The target is a bacterial dCMP deaminase, an enzyme that converts dCMP to dUMP. The site is a mostly helical surface bordered by loops, and the binder is an 80-residue minibinder with three helices.

Target sequence: MPDKPIPISAPTPGPEPSRPSWESYFMEITQLVAKRSTCTRRSVGAIIVKDKRILSTGYNGAPSGVSHCLDIGCLREHLNIASGERHELCRGIHAEQNAIIQAALHGVSIKGAALFCTNLPCSICAKMLINAGIKKIVYLSGYADRMSLDLLEEAGVSVVQSDFGNEEDRV

Starting binder sequence: DGDEEDEENAARFERVVEAFFIFMDAAYDELPDDEEREEYYANEVDNIAEQSGDKDSKKFIIENKDAILAAVKKLLEARR

Computed backbone of the complex, before any changes:
């Protein structure tokens, strides 16, 4: 027969909410942006972040015209052109370019911001990001382009590959 | 011209021209000649307009395409 007072309460464990790190949070949003891509070859998304605020977004792909990648497939794929060659045959825009132009359209300064991108920027976009004043790039996947990495390192731009799904804060 | 809309459009035009210049300058040496550059740059402006979800931004780019390209061309020439 228990005749002791109620014991010191132990907390009843409830489910603890799992909060993503800032890096994971922004990369999840970036992947959602990539779903808007109109490119049949690769879906790329980008967001520009400063002080934990999303300043702009962009995704890659050709225009939504009836005679482009969505209607007939990527012309470069039809001609078996290696990725990164024959840029004159691609009518798509890079996600990074789109995000920067959209910021300009809306009068939002991105100097000193971080770019989150689903893929490592190519050398052309690396030069553009440096000149736009981007100071950090977080990317999810893709082969490291040595030329892009060398340009970014020389310019003092921090480049981090996201370990999306881990709890570490990389922002 | 004392219209506040015209002043806002002029400021937006300047920002947009500068942003396009950054892209086009970065791509300049990747293209073999000025004919290829002009075609590539016109395609970039078209692609941005088509992918702008905001109707006002899309309209602005479409209506100002030739002016944007001309302004960027002058900046590219001044750089060289």
């Amino acid at each position: 027969m228990p005749d002791k007072p109620i014991p010191i309460s132990a907390p009843t464990p409830g489910p603890e909410p799992s909060r993503p790190s800032w890096e994971s949070y922004f990369m999840e949003i970036t992947q959602l942006v990539a779903k808007r891509s109109t490119c049949t070859r690769r879906s790329v998304g980008a967001i520009i972040v400063k002080d934990k605020r999303i300043l702009s977004t962009g995704y890659n792909g050709a225009p939504s015209g009836v005679s482009h990648c969505l209607d007939i497939g990527c012309l470069r794929e039809h001609l078996n052109i290696a990725s990164g060659e024959r840029h004159e045959l691609c009518r798509g825009i890079h996600a990074e370019q789109n995000a920067i132009i959209q910021a300009a359209l809306h009068g939002v300064s991105i100097k000193g911001a971080a770019l989150f991108c689903t893929n490592l920027p190519c050398s052309i976009c690396a030069k553009m990001l440096i000149n736009a004043g981007i100071k950090k790039i977080v990317y999810l996947s893709g082969y490291a382009d040595r030329m892009s990495l060398d340009l970014l390192e020389e310019a003092g731009v921090s480049v981090v590959q996201s370990d999306f799904g881990n709890e570490e804060d990389r922002v | 011209d004392g219209d506040e809309e015209d002043e806002e459009n002029a400021a937006r035009f300047e920002r947009v021209v500068e942003a396009f210049f950054i892209f086009m300058d970065a791509a300049y040496d990747e293209l073999p000649d000025d004919e290829e550059r002009e075609e590539y740059y016109a395609n970039e402006v078209d692609n941005i307009a088509e992918q702008s979800g905001d109707k006002d931004s899309k309209k602005f780019i479409i209506e100002n395409k030739d002016a944007i390209l001309a302004a960027v061309k002058k900046l590219l020439e001044a750089r060289r």

The target offers hydrophobic side chains at I93, I101, L105, I124 and M128, with polar Q97, N98 and Q102 among them. All mutations below are in the binder. Every structure and effect described comes from a computed assessment of the interface, not from measurement.

In the starting binder, I22 and F23 on the first helix share target M128, while S57 on the third rests on target L105. Does I22A+F23L+S57F make the association less stable? Yes, it is predicted to be much less stable. A22 only grazes target M128 and N131, and binder E44 loses its hydrogen bond to target Q97. Lost packing may contribute, though no single mutation can be blamed.

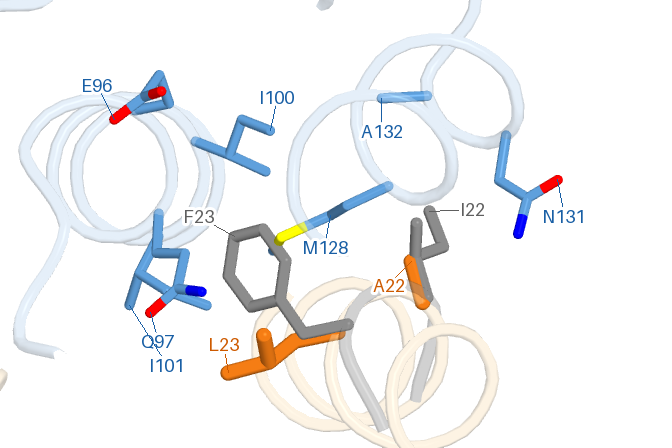
F23L and I22A near target Q97, M128 and N131, with old side chains gray, new ones orange and target residues blue. The close-ups each come from a single predicted structure, whose polar contacts are dashed; the text follows the consensus of the predictions, so the two can differ.

Binder F23 lies against target Q97 and M128. What is the effect of F23V alone on binding? Strongly positive in the prediction, making this the best design so far. Valine keeps both contacts and adds target I101, so a compact side chain may let the helix seat better.

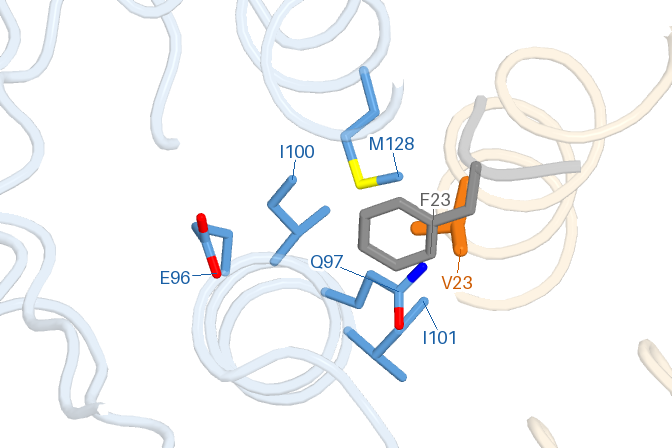
F23V beside target Q97, I101 and M128.

Binder A26, a turn further along, now touches target K127 and M128. What does A26E mean for target engagement? Probably much weaker engagement. Glutamate keeps those neighbors but forms no salt bridge with the lysine, and binder I22 loses target A132. The spot may be too tight for a long, charged side chain.

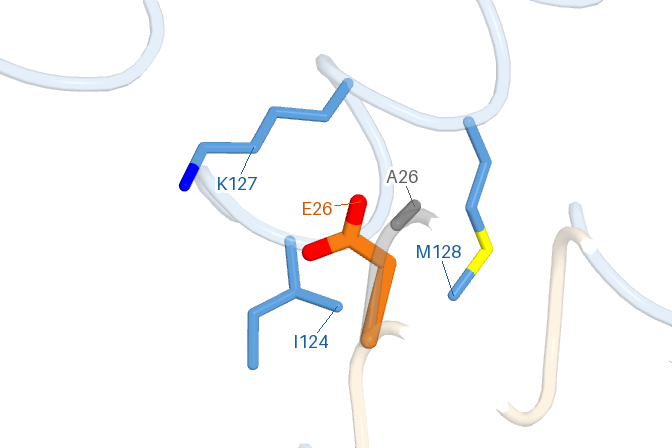
A26E beside target I124, K127 and M128.

Earlier in that helix, binder R12 hydrogen-bonds to the backbone of target L105. Which way, if any, does R12E move predicted binding? Downward. Glutamate hardly reaches that residue and cannot donate a hydrogen bond to a backbone carbonyl, which likely explains the loss.

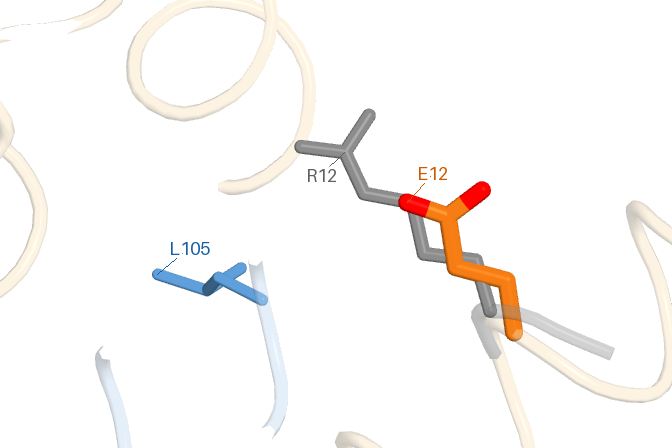
R12E next to target L105.

Binder I48, on the second helix, contacts target N98 and I101, loop residue S52 hydrogen-bonds to target Q102, and S57 meets target L105. Does I48P+S52T+S57L destabilize the association? Yes, the modelled association is far less stable. The binder shifts, T52 bonds to target H106 instead, and binder R15 lets go of target A104 and G107. Proline may distort the helix, but this trial does not isolate it.

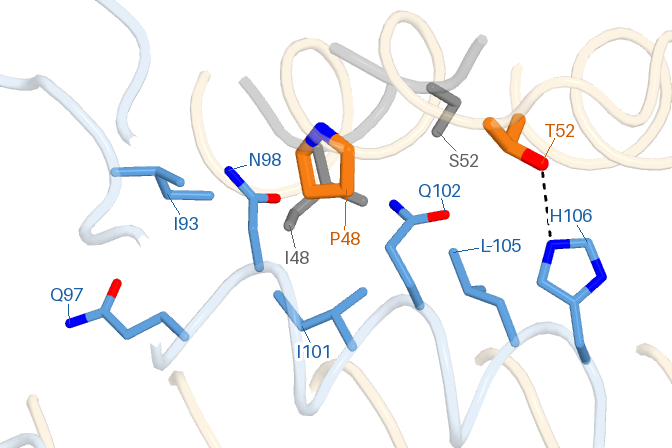
I48P and S52T among target I93, I101, Q102 and H106.

On the third helix, binder I61 leans on target L105. What is the effect of I61L? Positive, by prediction, and it is carried forward with V23. The partner is unchanged, so leucine's different branching may simply fit it better.

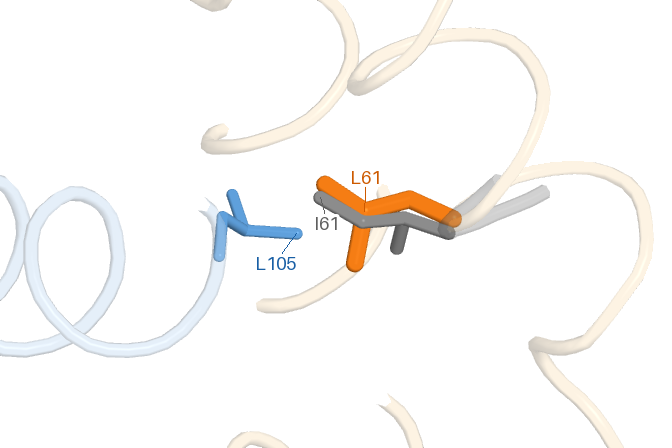
I61L against target L105.

Binder I22 covers target M128 and N131, E44 hydrogen-bonds to target Q97, and L61 touches target L105. What follows for engagement from I22R+E44D+L61E? Probably far weaker engagement, with no reliable placement of the binder. Putting charges at two hydrophobic contacts while shortening a hydrogen-bonding side chain plausibly removes too much support.

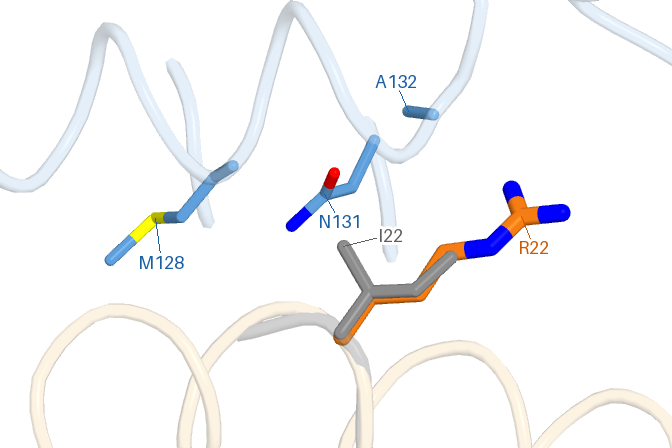
I22R laid onto the earlier design's pose, near target M128, N131 and A132.

Binder E30 touches target I124 and forms a salt bridge with target K127, while L31 in the adjoining loop meets target L75 and S57 meets target L105. In what direction does E30D+L31E+S57F move binding? Downward, the model predicts. D30 loses the salt bridge, perhaps for lack of reach, and E31 finds no lasting partner. F57 adds target H106, but binder S52 loses its bond to target Q102.

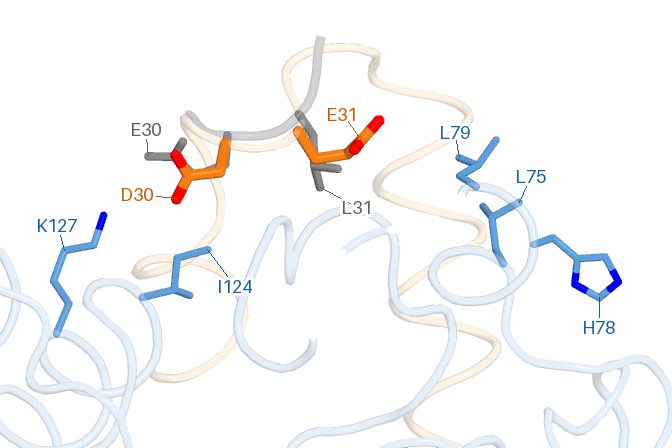
E30D and L31E near target L75, I124 and K127.

Binder R15 bonds to the backbone of target A104 and touches target G107, E36 has no regular partner, and L61 sits on target L105. Does R15Y+E36K+L61Y make the association less stable? Yes, by a large predicted margin. Both tyrosines still make contact, but the binder shifts and the hydrogen bonds from its positions 15 and 52 disappear. Aromatic bulk seems a poor substitute for them.

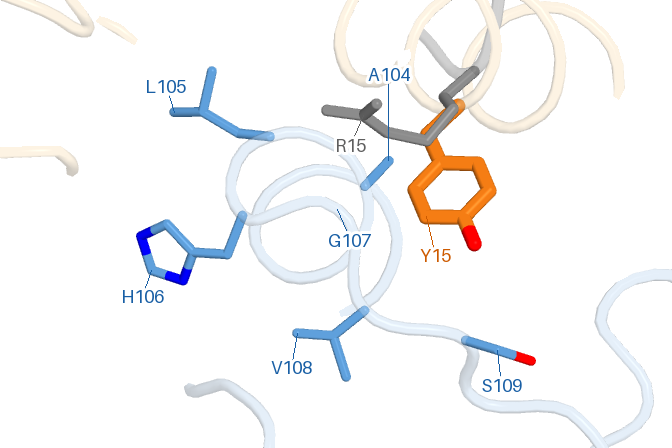
R15Y beside target A104 and G107.

Binder A27 brushes target I124, N47 rests on target P63 and I93, and loop residue D54 hydrogen-bonds to target H106. What is the effect of A27K+N47Q+D54T? Strongly negative for computed binding. In a shifted pose, K27 has no consistent contact, Q47 only skims target R86, and T54 bonds to target N80. The new partners apparently fail to replace the old.

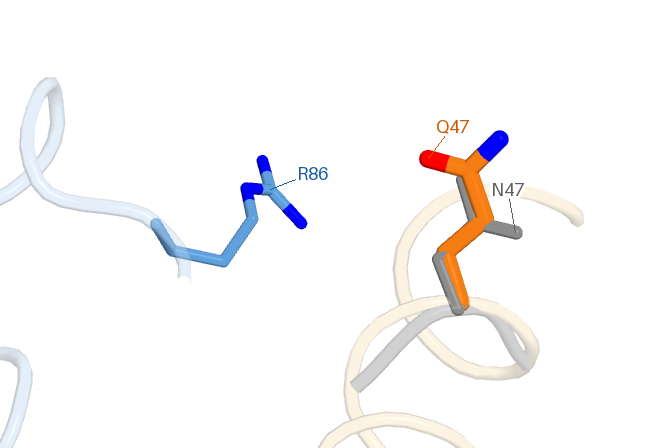
N47Q near target R86, with the old binder laid onto the new pose.

Binder V23 contacts target Q97, I101 and M128, N47 contacts target P63 and I93, and S52 bonds to target Q102. What is the consequence of V23F+N47S+S52T? Probably no real change in engagement, and the variant is not kept. F23 trades target I101 for H94 and I124, S47 bonds to the backbone of target S64, and T52 preserves serine's bond. A gain from S47 might be offsetting a cost from F23.

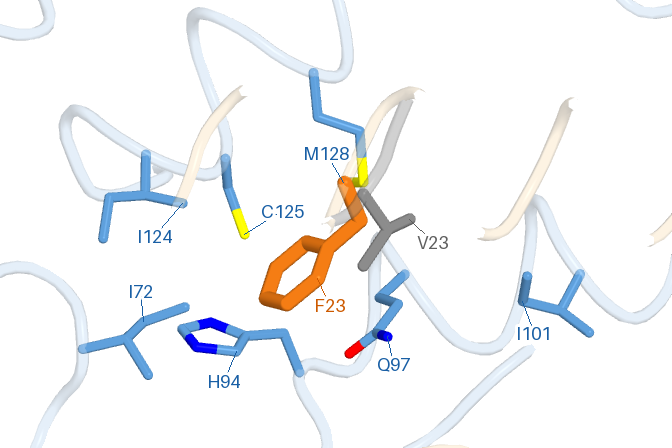
V23F among target H94, Q97, I101, I124 and M128.

On the binder's second helix, E39 and E50 have no stable target contacts, while N47 lies on target P63 and I93. Where does E39P+N47S+E50R move predicted binding? Upward, giving a new best design so far. S47 again bonds to the backbone of target S64, R50 touches that same residue, and P39 has no steady partner. The serine's bond is a plausible contributor, though the three share the credit.

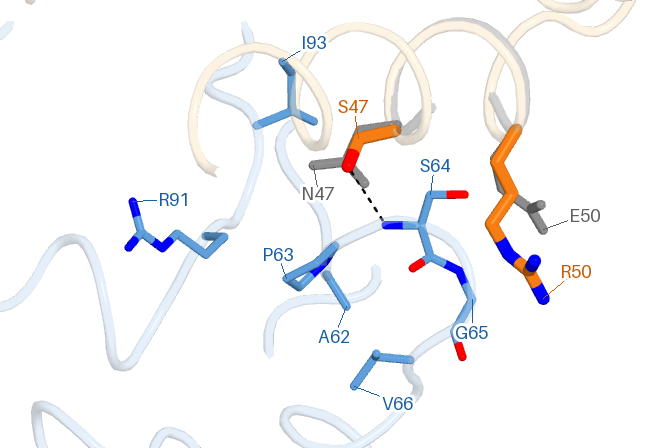
N47S and E50R near target P63, S64 and I93.

Binder V23 nestles against target Q97, I101 and M128, S47 engages target S64 and I93, and L61 meets target L105. Does V23F+S47N+L61I destabilize the association? Yes, predicted stability falls sharply. F23 loses target I101, and N47 bonds to the backbone of target R91 instead of S64. Binder E30 also ends up near the like-charged target E88. The result fits the earlier single mutations favoring V23 and L61.

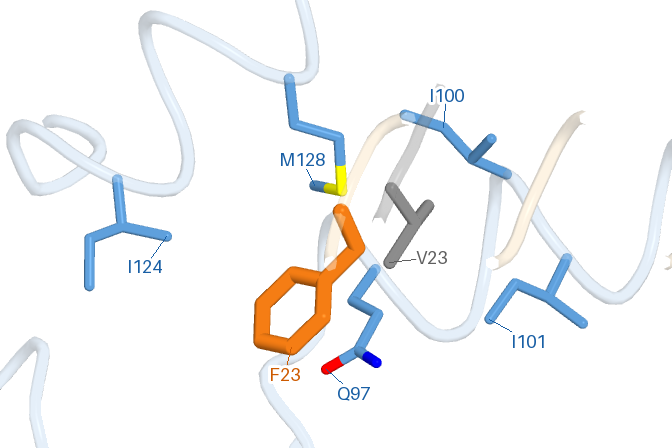
V23F beside target Q97, I101, I124 and M128.

Binder A27 just reaches target I124, I48 sits against target I93 and I101, and R50 touches target S64. What is the effect of A27E+I48N+R50E? Positive for modelled binding, and all three are kept. E27 lies on target M128, N48 hydrogen-bonds to target N98 while retaining I101, and E50 loses contact. Binder Q51 gains a bond to the backbone of target Y59, so a better-matched polar network may be part of the gain.

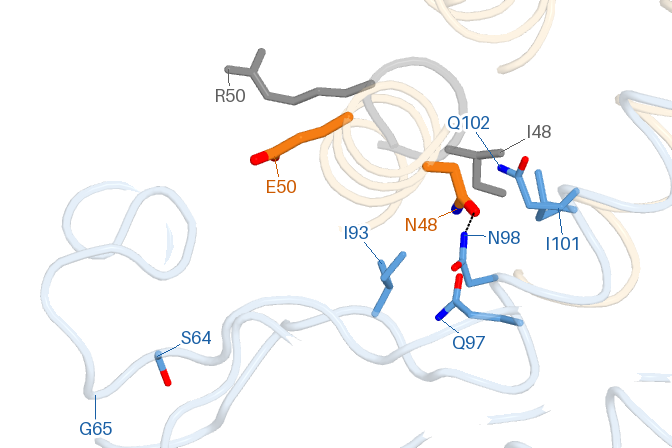
I48N and R50E near target S64, N98 and I101.

With binder E27 resting on target M128, what does E27A alone do to engagement? Probably weakens it greatly, and the binder can no longer be placed with confidence. Glutamate's methylene groups may supply packing that alanine cannot. Earlier designs manage with alanine, however, so the need seems to depend on the surrounding mutations in a way the contacts do not explain.

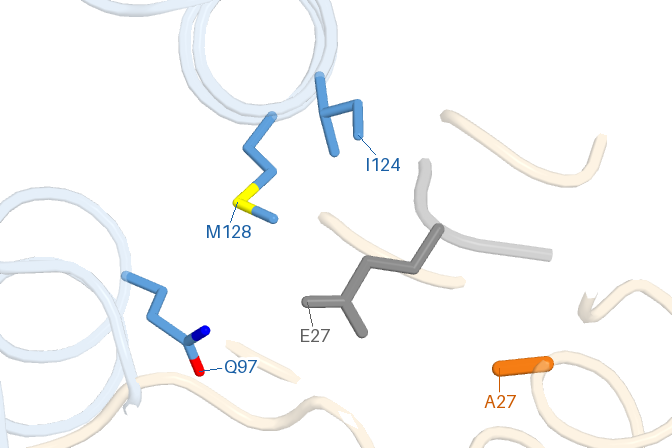
E27A laid onto the earlier design's pose, near target Q97, I124 and M128.

Binder V16 fits against target A104 and L105, E35 has no persistent contact, and P39 grazes target H78. In what direction does V16Y+E35W+P39L move binding? Steeply downward in the prediction, with no trustworthy pose. Tyrosine may be too large for valine's space, though the other mutations could also matter.

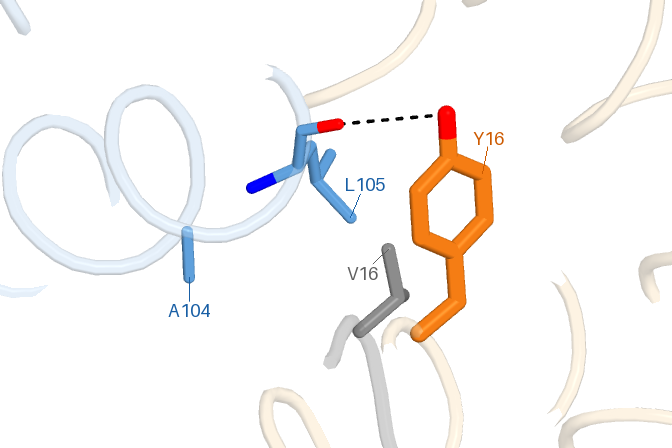
V16Y beside target A104 and L105.

The best design overall carries F23V+A27E+E39P+N47S+I48N+I61L. It ranks far above the start and has a confidently predicted interface.

Final binder sequence: DGDEEDEENAARFERVVEAFFIVMDAEYDELPDDEEREPYYANEVDSNAEQSGDKDSKKFLIENKDAILAAVKKLLEARR

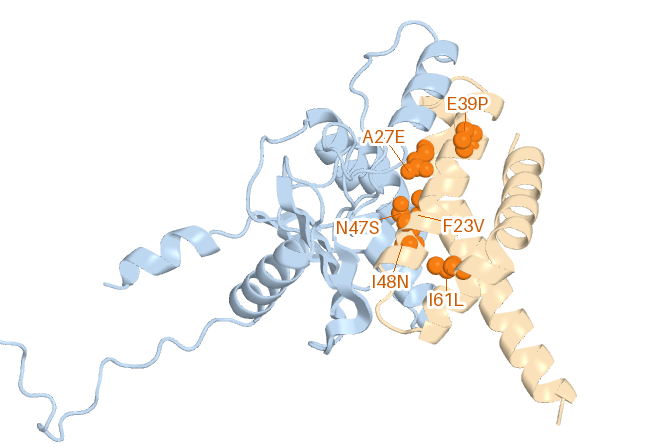
The final complex, with the target pale blue, the binder pale orange and side chains that differ from the start as orange spheres.

The predictions favor modestly sized hydrophobic side chains over this target's helices: binder V16 and L61 on target L105, V23 between target I101 and M128, and I22 and a small A26 beside target M128. Single mutations support binder V23, A26 and L61, along with R12 as a hydrogen-bond donor to the target backbone and, in the final setting, E27.

Around that core, they favor polar partners: binder R15 for the backbone of target A104, E44 for target Q97, N48 and Q51 for target N98, S52 for target Q102 and D54 for target H106, with a small S47 by target I93. These rest on modelled contacts and combined mutations, so they are less certain. The predictions disfavor glutamate at binder positions 12 and 26 and generally phenylalanine at 23. More tentatively, they argue against charges at 22 and 61, bulky residues at 16 and 57, and proline at 48.